# Side chains at the interface of a minibinder and a Bacillus transglycosylase

The binder covers a broad surface of its target, a Bacillus transglycosylase: a helical face that mixes hydrophobic and charged side chains, a short piece of strand, and the loop at the N-terminus. The binder itself has 65 residues and four helices.

Target sequence: MATEHQTCVCDHCGTKFHIKGCSKVRKYDNGGRRHYIKCPRCQTEYRSYYTNEKIRRMQQKVKKLTVLRLKAQAQKGIDVYKQKYTQARKELETAMLQLREEMETPRP

Starting binder sequence: AFMRFLRRLDRAKTGDQLADAFIDFWRAASSPRERRLARTGRRSYIGHFRLAGDEDAVLRLMALQ

A model of the two together, with the target as the first chain:
């Protein structure tokens, strides 16, 4: 009955490691955070994404709606929160893409 | 199994706890209704974890089939 965490292979040094143990967060002065995976052997960084306080609140909203969708399906037989979930997810996707562009775009 | 799953969801504070609760429900789902709820939930939770950047949870849920 394994709930085994996933492994990957570092593209730089070839070592095998569990993704879960290697997730890191860098915090910025403006309240932004960079979330990434760091190889435990060679320290190469992978799969960056960024959040700020607004995005973290939006992530919590999507989490709550995910739970509400399943509860409504079980209790009422219909997914009354589907539209709210879909909209909240789309808003989060858009906001995350915008923040990533802001964080990764060099100054003119 | 479903009511226990809902209680675990209400108590979950981390992505790991949320993923573990769902994986346990997926494996315990025994009725056609529970299996349907589990399949719908799998799609929703994969989407949630992708947006949260939790690649480990995404891959764990994708591996359930």
């Amino acid at each position: 009955m394994a709930t085994e965490h996933q492994t990957c292979v570092c593209d730089h040094c070839g070592t095998k490691f569990h993704i879960k143990g290697c997730s890191k967060v860098r915090k910025y002065d403006n309240g932004g955070r960079r979330h990434y995976i760091k190889c435990p052997r060679c320290q190469t960084e992978y799969r960056s994404y960024y959040t700020n306080e607004k995005i973290r609140r939006m992530q919590q909203k999507v989490k709550k709606l995910t739970v509400l969708r399943l509860k409504a399906q079980a209790q009422k037989g219909i997914d009354v929160y589907k539209q709210k979930y879909t909209q909240a997810r789309k808003e989060l996707e858009t906001a995350m893409l915008q923040l990533r562009e802001e964080m990764e775009t060099p100054r003119p | 199994a479903f009511m226990r799953f809902l209680r675990r969801l209400d108590r979950a504070k981390t992505g790991d706890q949320l993923a573990d609760a769902f994986i346990d429900f997926w494996r315990a789902a025994s009725s056609p209704r529970e299996r349907r709820l589990a399949r719908t939930g799998r799609r929703s939770y994969i989407g949630h974890f992708r947006l949260a950047g939790d690649e480990d949870a995404v891959l764990r849920l994708m591996a359930l089939q």

At the start, binder helices 1 and 3 lie along the target from Lys63 to Ala74, and helix 3 continues toward target Tyr85, Leu92 and Tyr49. Helix 2 meets target Lys20 and Lys63, while helix 4 meets target Arg47 and the loop from Thr3 to Gln6.

All structures and outcomes here come from computer prediction, with nothing measured in a lab. Each mutant is compared with its parent, the best design up to that point.

1. What does Leu59→Ala do in binder helix 4? Predicted affinity is far lower. In the parent, leucine rests against target Gln6, whereas the mutant cannot be placed reliably on the target. Alanine's lone methyl group is probably too short to supply that packing.

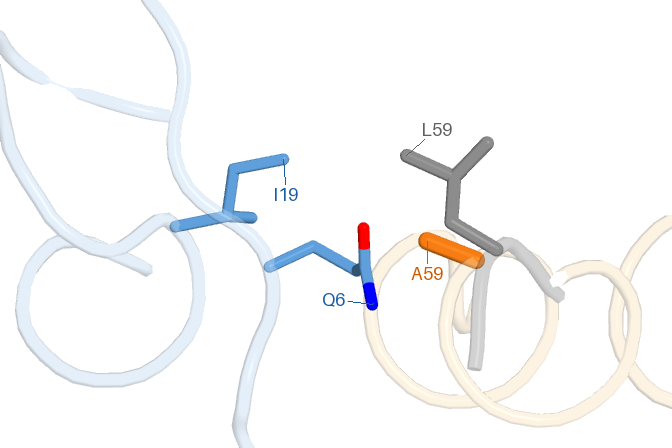
Leu59→Ala overlaid on the parent's pose near target Gln6 and Ile19, with the old side chain gray, the new one orange and target residues blue. Each close-up shows one of several predicted models, with close polar atoms joined by dashes; only those that persist from model to model count as bonds in the text.

2. How do Leu51→Trp in helix 3 and Asp56→Asn in helix 4 fare together? The modelled interaction gets much weaker. Leu51 nestles among target Arg89, Leu92 and Glu93, and Asp56 hydrogen-bonds to target His5 and the backbone of Gln6. No dependable complex emerges for the mutant. The bulky indole, the lost negative charge or both could be responsible.

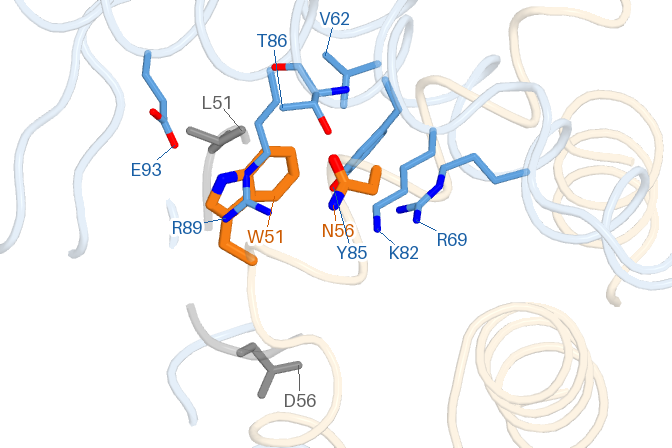
Leu51→Trp and Asp56→Asn on the parent's pose, with target residues including Tyr85, Arg89 and Glu93.

3. What about Thr40→Ser in helix 3 with Gly53→Ile in the following loop? This pair is far inferior by the score. In the parent, Thr40 only grazes target Gln73, as Gly53 does target Tyr49, and the mutant's placement is uncertain. Such light contacts do not explain the loss or say which edit causes it.

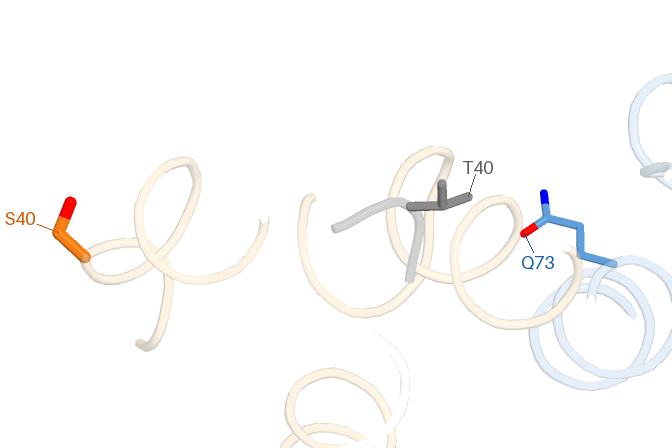
Thr40→Ser on the parent's pose, beside target Gln73.

4. What follows from Ala52→Gly at the end of helix 3? It is predicted to weaken binding greatly. Ala52 hydrogen-bonds through its backbone to target Tyr49. Glycine could in principle do the same, yet the mutant finds no convincing fit. Its greater flexibility may loosen the helix end that presents this bond.

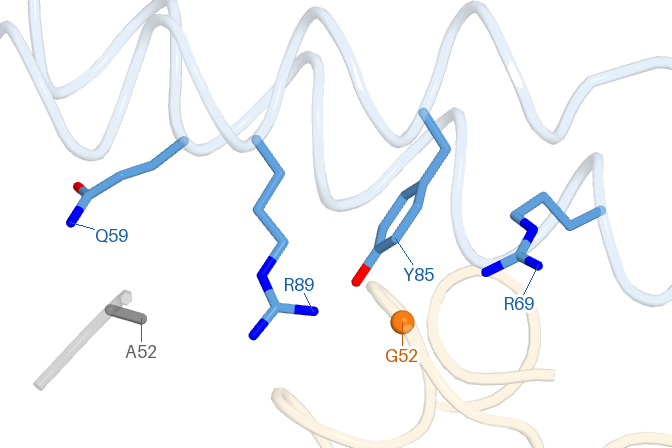
Ala52→Gly on the parent's pose, with target Gln59, Arg69, Tyr85 and Arg89.

5. How does helix 4 respond to Arg60→Glu? Predicted affinity falls steeply. Arginine lies along target Thr3, Glu4, His5 and Gln6 and hydrogen-bonds to the Thr3 backbone, while the mutant's contacts are too uncertain to describe. Glutamate is shorter, cannot donate that bond, and may be repelled by target Glu4.

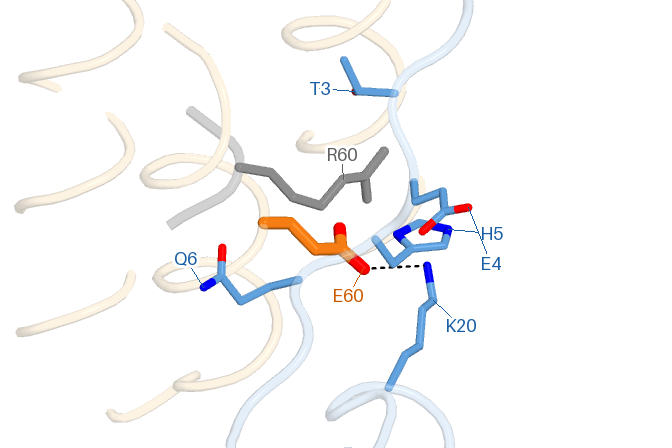
Arg60→Glu with target Thr3, Glu4, His5, Gln6 and Lys20.

6. What does Gly53→Ile do on its own? The modelled interaction again gets much weaker. The parent's glancing contact with target Tyr49 gives way to an unreliable complex, so this edit is enough for a large loss without Thr40→Ser. The loop may need a backbone shape that glycine adopts easily, or it may have little room for a side chain.

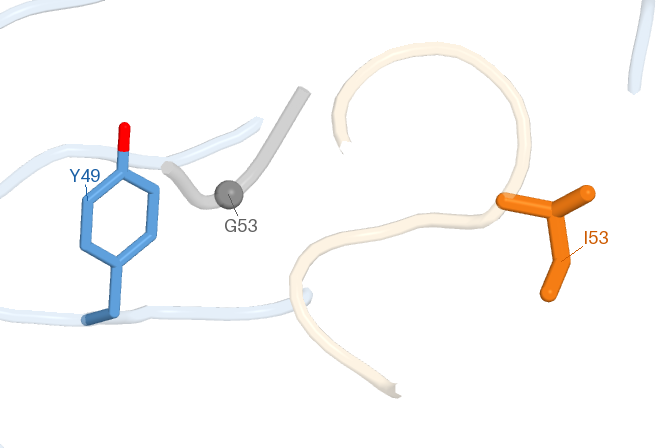
Gly53→Ile on the parent's pose, next to target Tyr49.

7. Where does Leu37→Pro, within helix 3, leave the design? It is far inferior by the score. Leucine sits against target Gln73 and Ala74, and with proline the binder has no well-defined position. Proline lacks the backbone amide hydrogen that a helix uses, so it probably distorts this long contact helix.

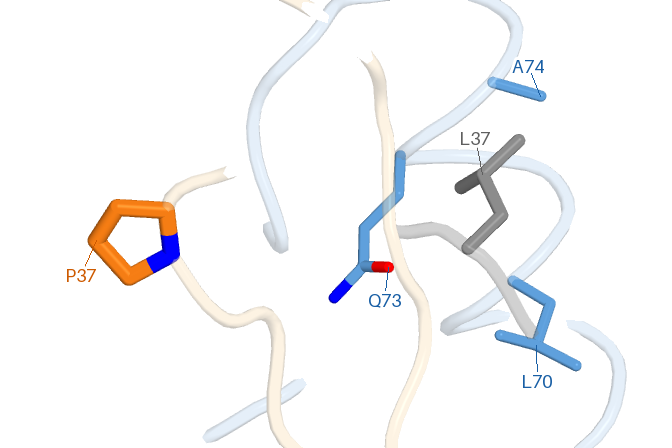
Leu37→Pro on the parent's pose, with target Leu70, Gln73 and Ala74.

8. What is the effect of Thr40→Gln in helix 3? Predicted affinity is lower. Threonine just brushes target Gln73. A longer amide might seem able to reach it better, but the mutant yields no trustworthy arrangement, and the contacts leave the cause open.

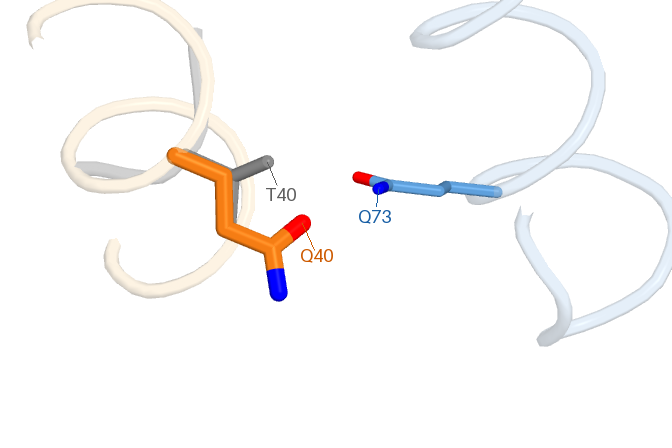
Thr40→Gln on the parent's pose, near target Gln73.

9. What does Leu9→Ala do in helix 1? Predicted affinity is far higher, and this mutant becomes the parent. Leucine touches target Val67, whereas alanine makes no persistent contact. Elsewhere, binder Thr40 gains a hydrogen bond to target Gln73, Ser44 settles against target Tyr85, and the Leu51 backbone bonds to target Gln59, although the Ala12 backbone loses its bond to target Lys63. The smaller side chain may let helix 3 seat more closely.

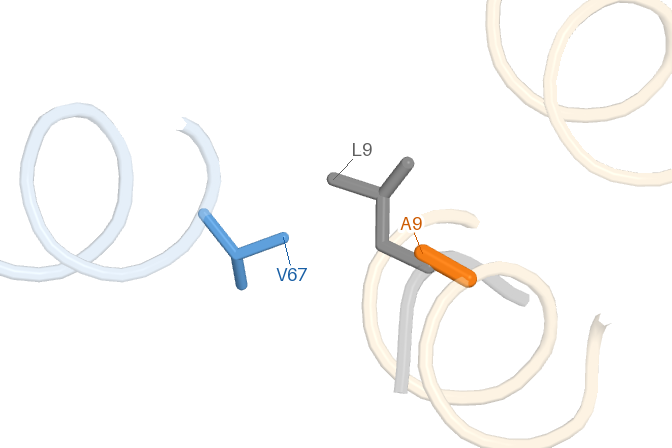
Leu9→Ala beside target Val67.

10. How do Leu37→Phe and Tyr45→Arg, both in helix 3, compare with this parent? Together they are predicted to weaken binding sharply. In the parent, Leu37 contacts target Leu70, Gln73 and Ala74, and Tyr45 leans on target Thr66. The mutant cannot be positioned with confidence. Crowding by the new ring and a charge in a largely nonpolar patch are both plausible causes that this pair cannot separate.

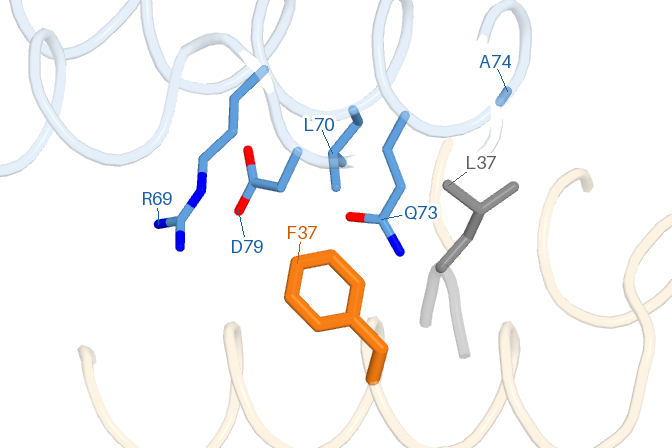
Leu37→Phe on the parent's pose, with target residues including Leu70, Gln73 and Ala74.

11. What comes of Asp56→Glu in helix 4? The modelled interaction gets much weaker. Glutamate keeps the bond to the target's Gln6 backbone and touches its His5, Gln6 and Lys20. However, the hydrogen bond to His5 disappears, and binder Arg60 loses contact with target Glu4. With the charge unchanged, the extra methylene seems to upset the local geometry.

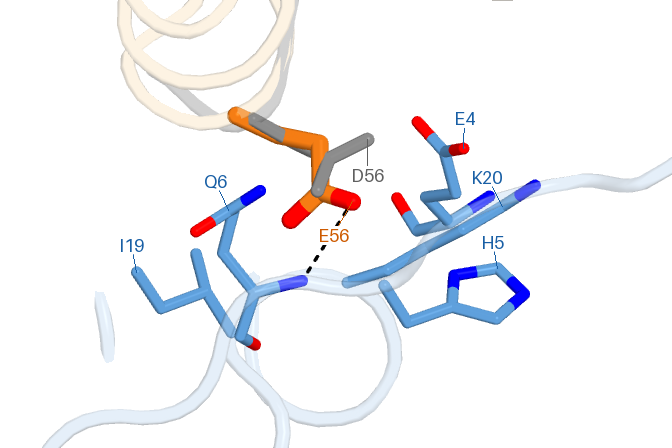
Asp56→Glu among target Glu4, His5, Gln6, Ile19 and Lys20.

12. How does the loop before helix 4 take Gly53→Met? By the score, the mutant is far inferior. Methionine makes fuller contact with target Tyr49, and the Ala12 backbone regains its bond to target Lys63. But Thr40 loses its hydrogen bond to target Gln73, and Ser44 loses those to target Arg69 and Tyr85. As with isoleucine, a side chain here may disturb the loop and the seating of helix 3.

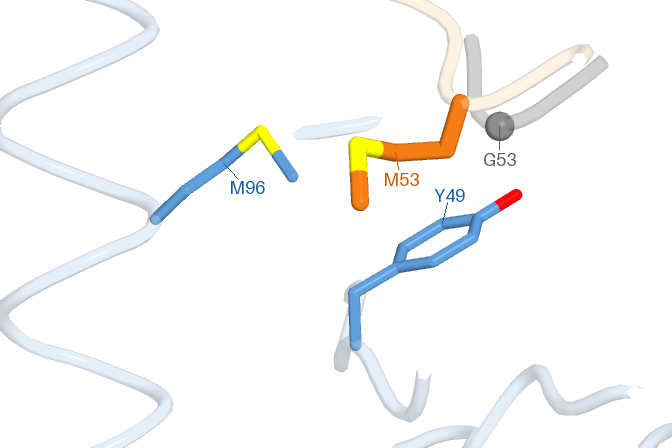
Gly53→Met with target Tyr49 and Met96.

13. What happens with Ser44→Gln in helix 3? Predicted affinity drops. Serine hydrogen-bonds to target Arg69 and, through its backbone, to target Tyr85. Glutamine instead rests on Arg69 and bonds to target Gln73. The bonds from Thr40 to target Gln73 and from Leu51 to target Gln59 vanish, though that from Ala12 to target Lys63 returns. The longer side chain appears to disrupt more than it adds.

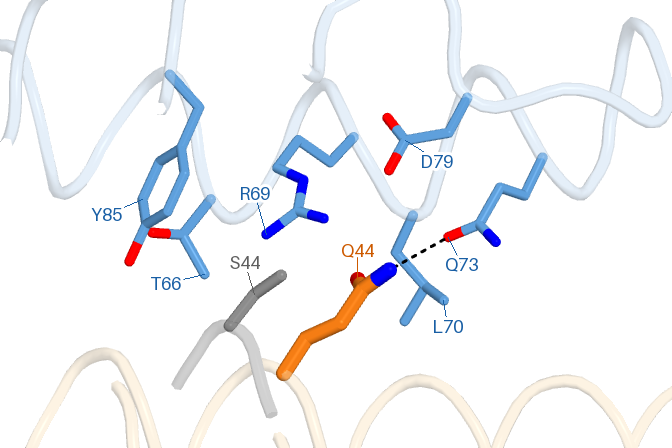
Ser44→Gln with target residues including Arg69, Gln73 and Tyr85.

14. And Arg60→Asp in helix 4? It is predicted to weaken binding greatly. The parent's arginine bonds to the target's Thr3 backbone and lies against its Glu4, His5 and Gln6, while the mutant gives no reliable complex. Both acids thus fare poorly here, suggesting a need for arginine's reach, its hydrogen-bond donors or its positive charge.

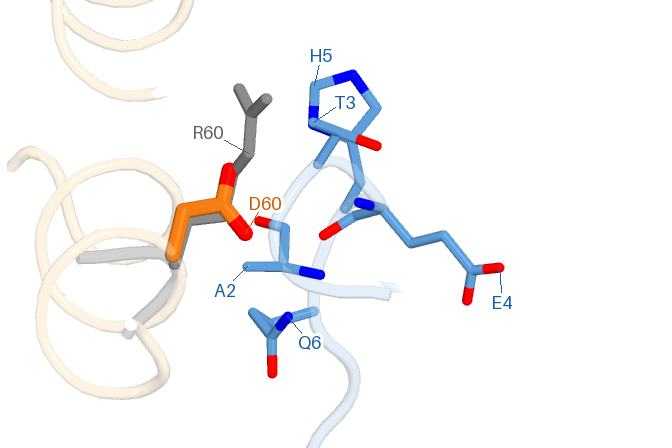
Arg60→Asp on the parent's pose, along target Ala2 to Gln6.

15. What does Ser44→Asn do in helix 3? The modelled interaction gets weaker. Asparagine only skims target Thr66 and Arg69 and makes none of serine's hydrogen bonds. As with glutamine, binder Thr40 and Leu51 lose their bonds to the target while Ala12 regains its own. The shared pattern suggests that even the shorter amide is too large for this spot.

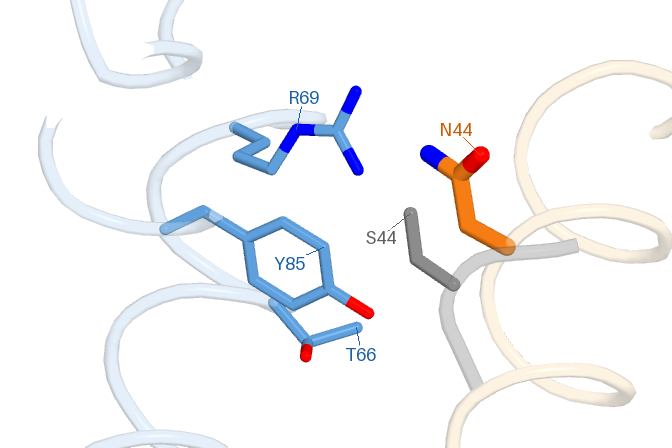
Ser44→Asn with target Thr66, Arg69 and Tyr85.

16. How do Gly15→Asn in helix 2 and His48→Tyr in helix 3 fare together? The pair is superior by the score, and both edits join the parent. Tyrosine keeps histidine's contact with target Lys63 and adds target Val62. Asn15 brushes Lys63, where glycine has no lasting contact, and binder Asp16 stops packing against target Lys20. The larger ring may cover more nonpolar surface, but neither edit can be credited alone.

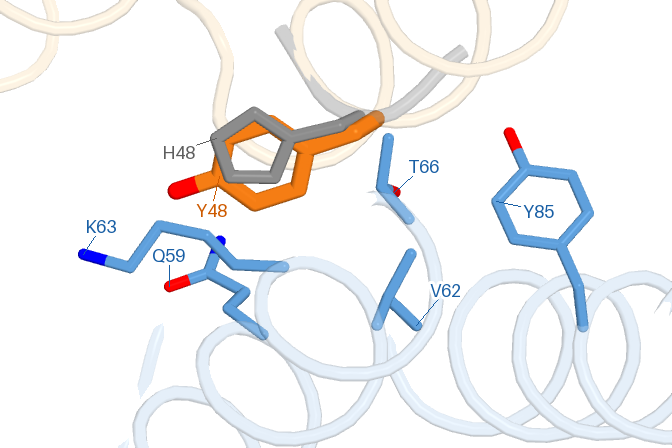
His48→Tyr with target Gln59, Val62, Lys63, Thr66 and Tyr85.

17. What is the result of Leu37→Val in helix 3? Predicted affinity is about the same, so the parent keeps leucine. Valine touches the same target residues, Leu70, Gln73 and Ala74, and binder Thr40 gains packing against Gln73. A smaller aliphatic side chain apparently serves this patch about as well.

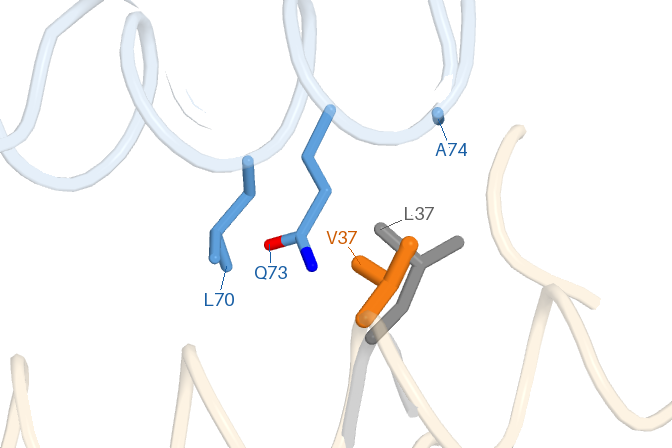
Leu37→Val against target Leu70, Gln73 and Ala74.

18. How does Tyr45→Phe in helix 3 turn out? The modelled interaction gets stronger, and the edit is kept. The ring retains its contact with target Thr66 and now meets target Val67 too. Binder Ala9 also reaches Val67, while Leu37 loses target Leu70. Without its hydroxyl, the ring probably fits this mostly nonpolar surface better.

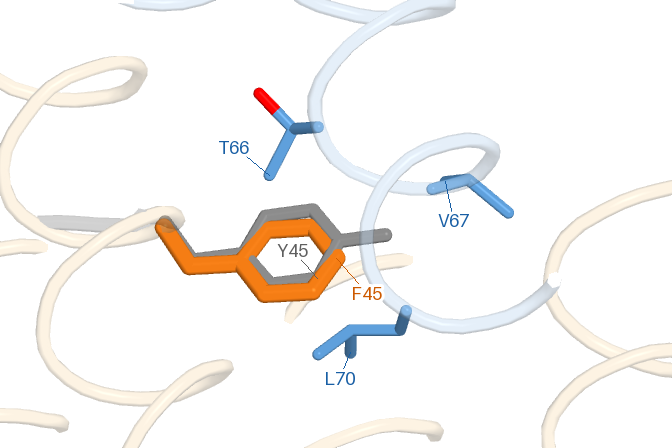
Tyr45→Phe with target Thr66, Val67 and Leu70.

The best design overall is mutant 18, which carries Leu9→Ala, Gly15→Asn, Tyr45→Phe and His48→Tyr. Its predicted affinity is far higher than the starting design's, and its interface is modelled with confidence.

Final binder sequence: AFMRFLRRADRAKTNDQLADAFIDFWRAASSPRERRLARTGRRSFIGYFRLAGDEDAVLRLMALQ

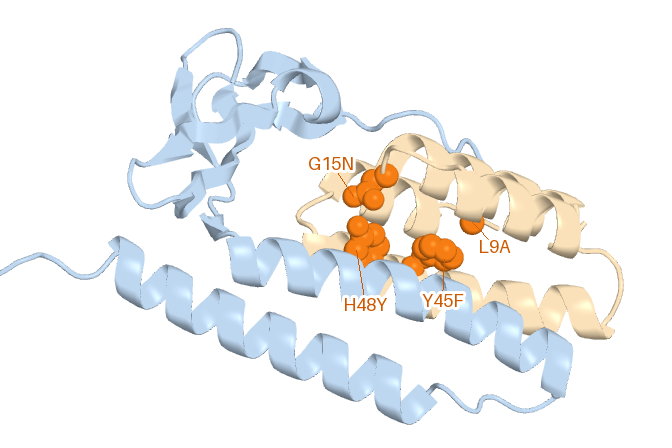
The whole final complex, with the target pale blue, the binder pale orange and side chains that differ from the start as orange spheres.

Along the target helix from Val62 to Ala74, the predictions favor mostly nonpolar side chains of well-matched size. On the binder, that means alanine over leucine at position 9, phenylalanine over tyrosine at 45, and leucine or valine at 37. Tyr48 is favored in combination with Asn15. Binder Phe2, Phe5, Leu6 and Leu18 also cover this face, and Asp16 and Glu55 form salt bridges with target Lys20 and Arg47, though alternatives at these positions are untested.

Around target Arg69, Tyr85 and Tyr49, the predictions favor compact binder residues: Thr40, Ser44, Ala52 and Gly53, with Leu51 reaching target Leu92 and Met96. At the target's N-terminal loop, they favor the short acid Asp56, the aliphatic Leu59 and the long, positive Arg60.

The changes to avoid on this evidence are proline at binder position 37, glutamine at 40, amides at 44, glycine at 52, bulky residues at 53, a longer acid at 56, alanine at 59 and negative charge at 60. Overall, the predictions favor side chains that add packing while preserving the hydrogen bonds of helices 3 and 4.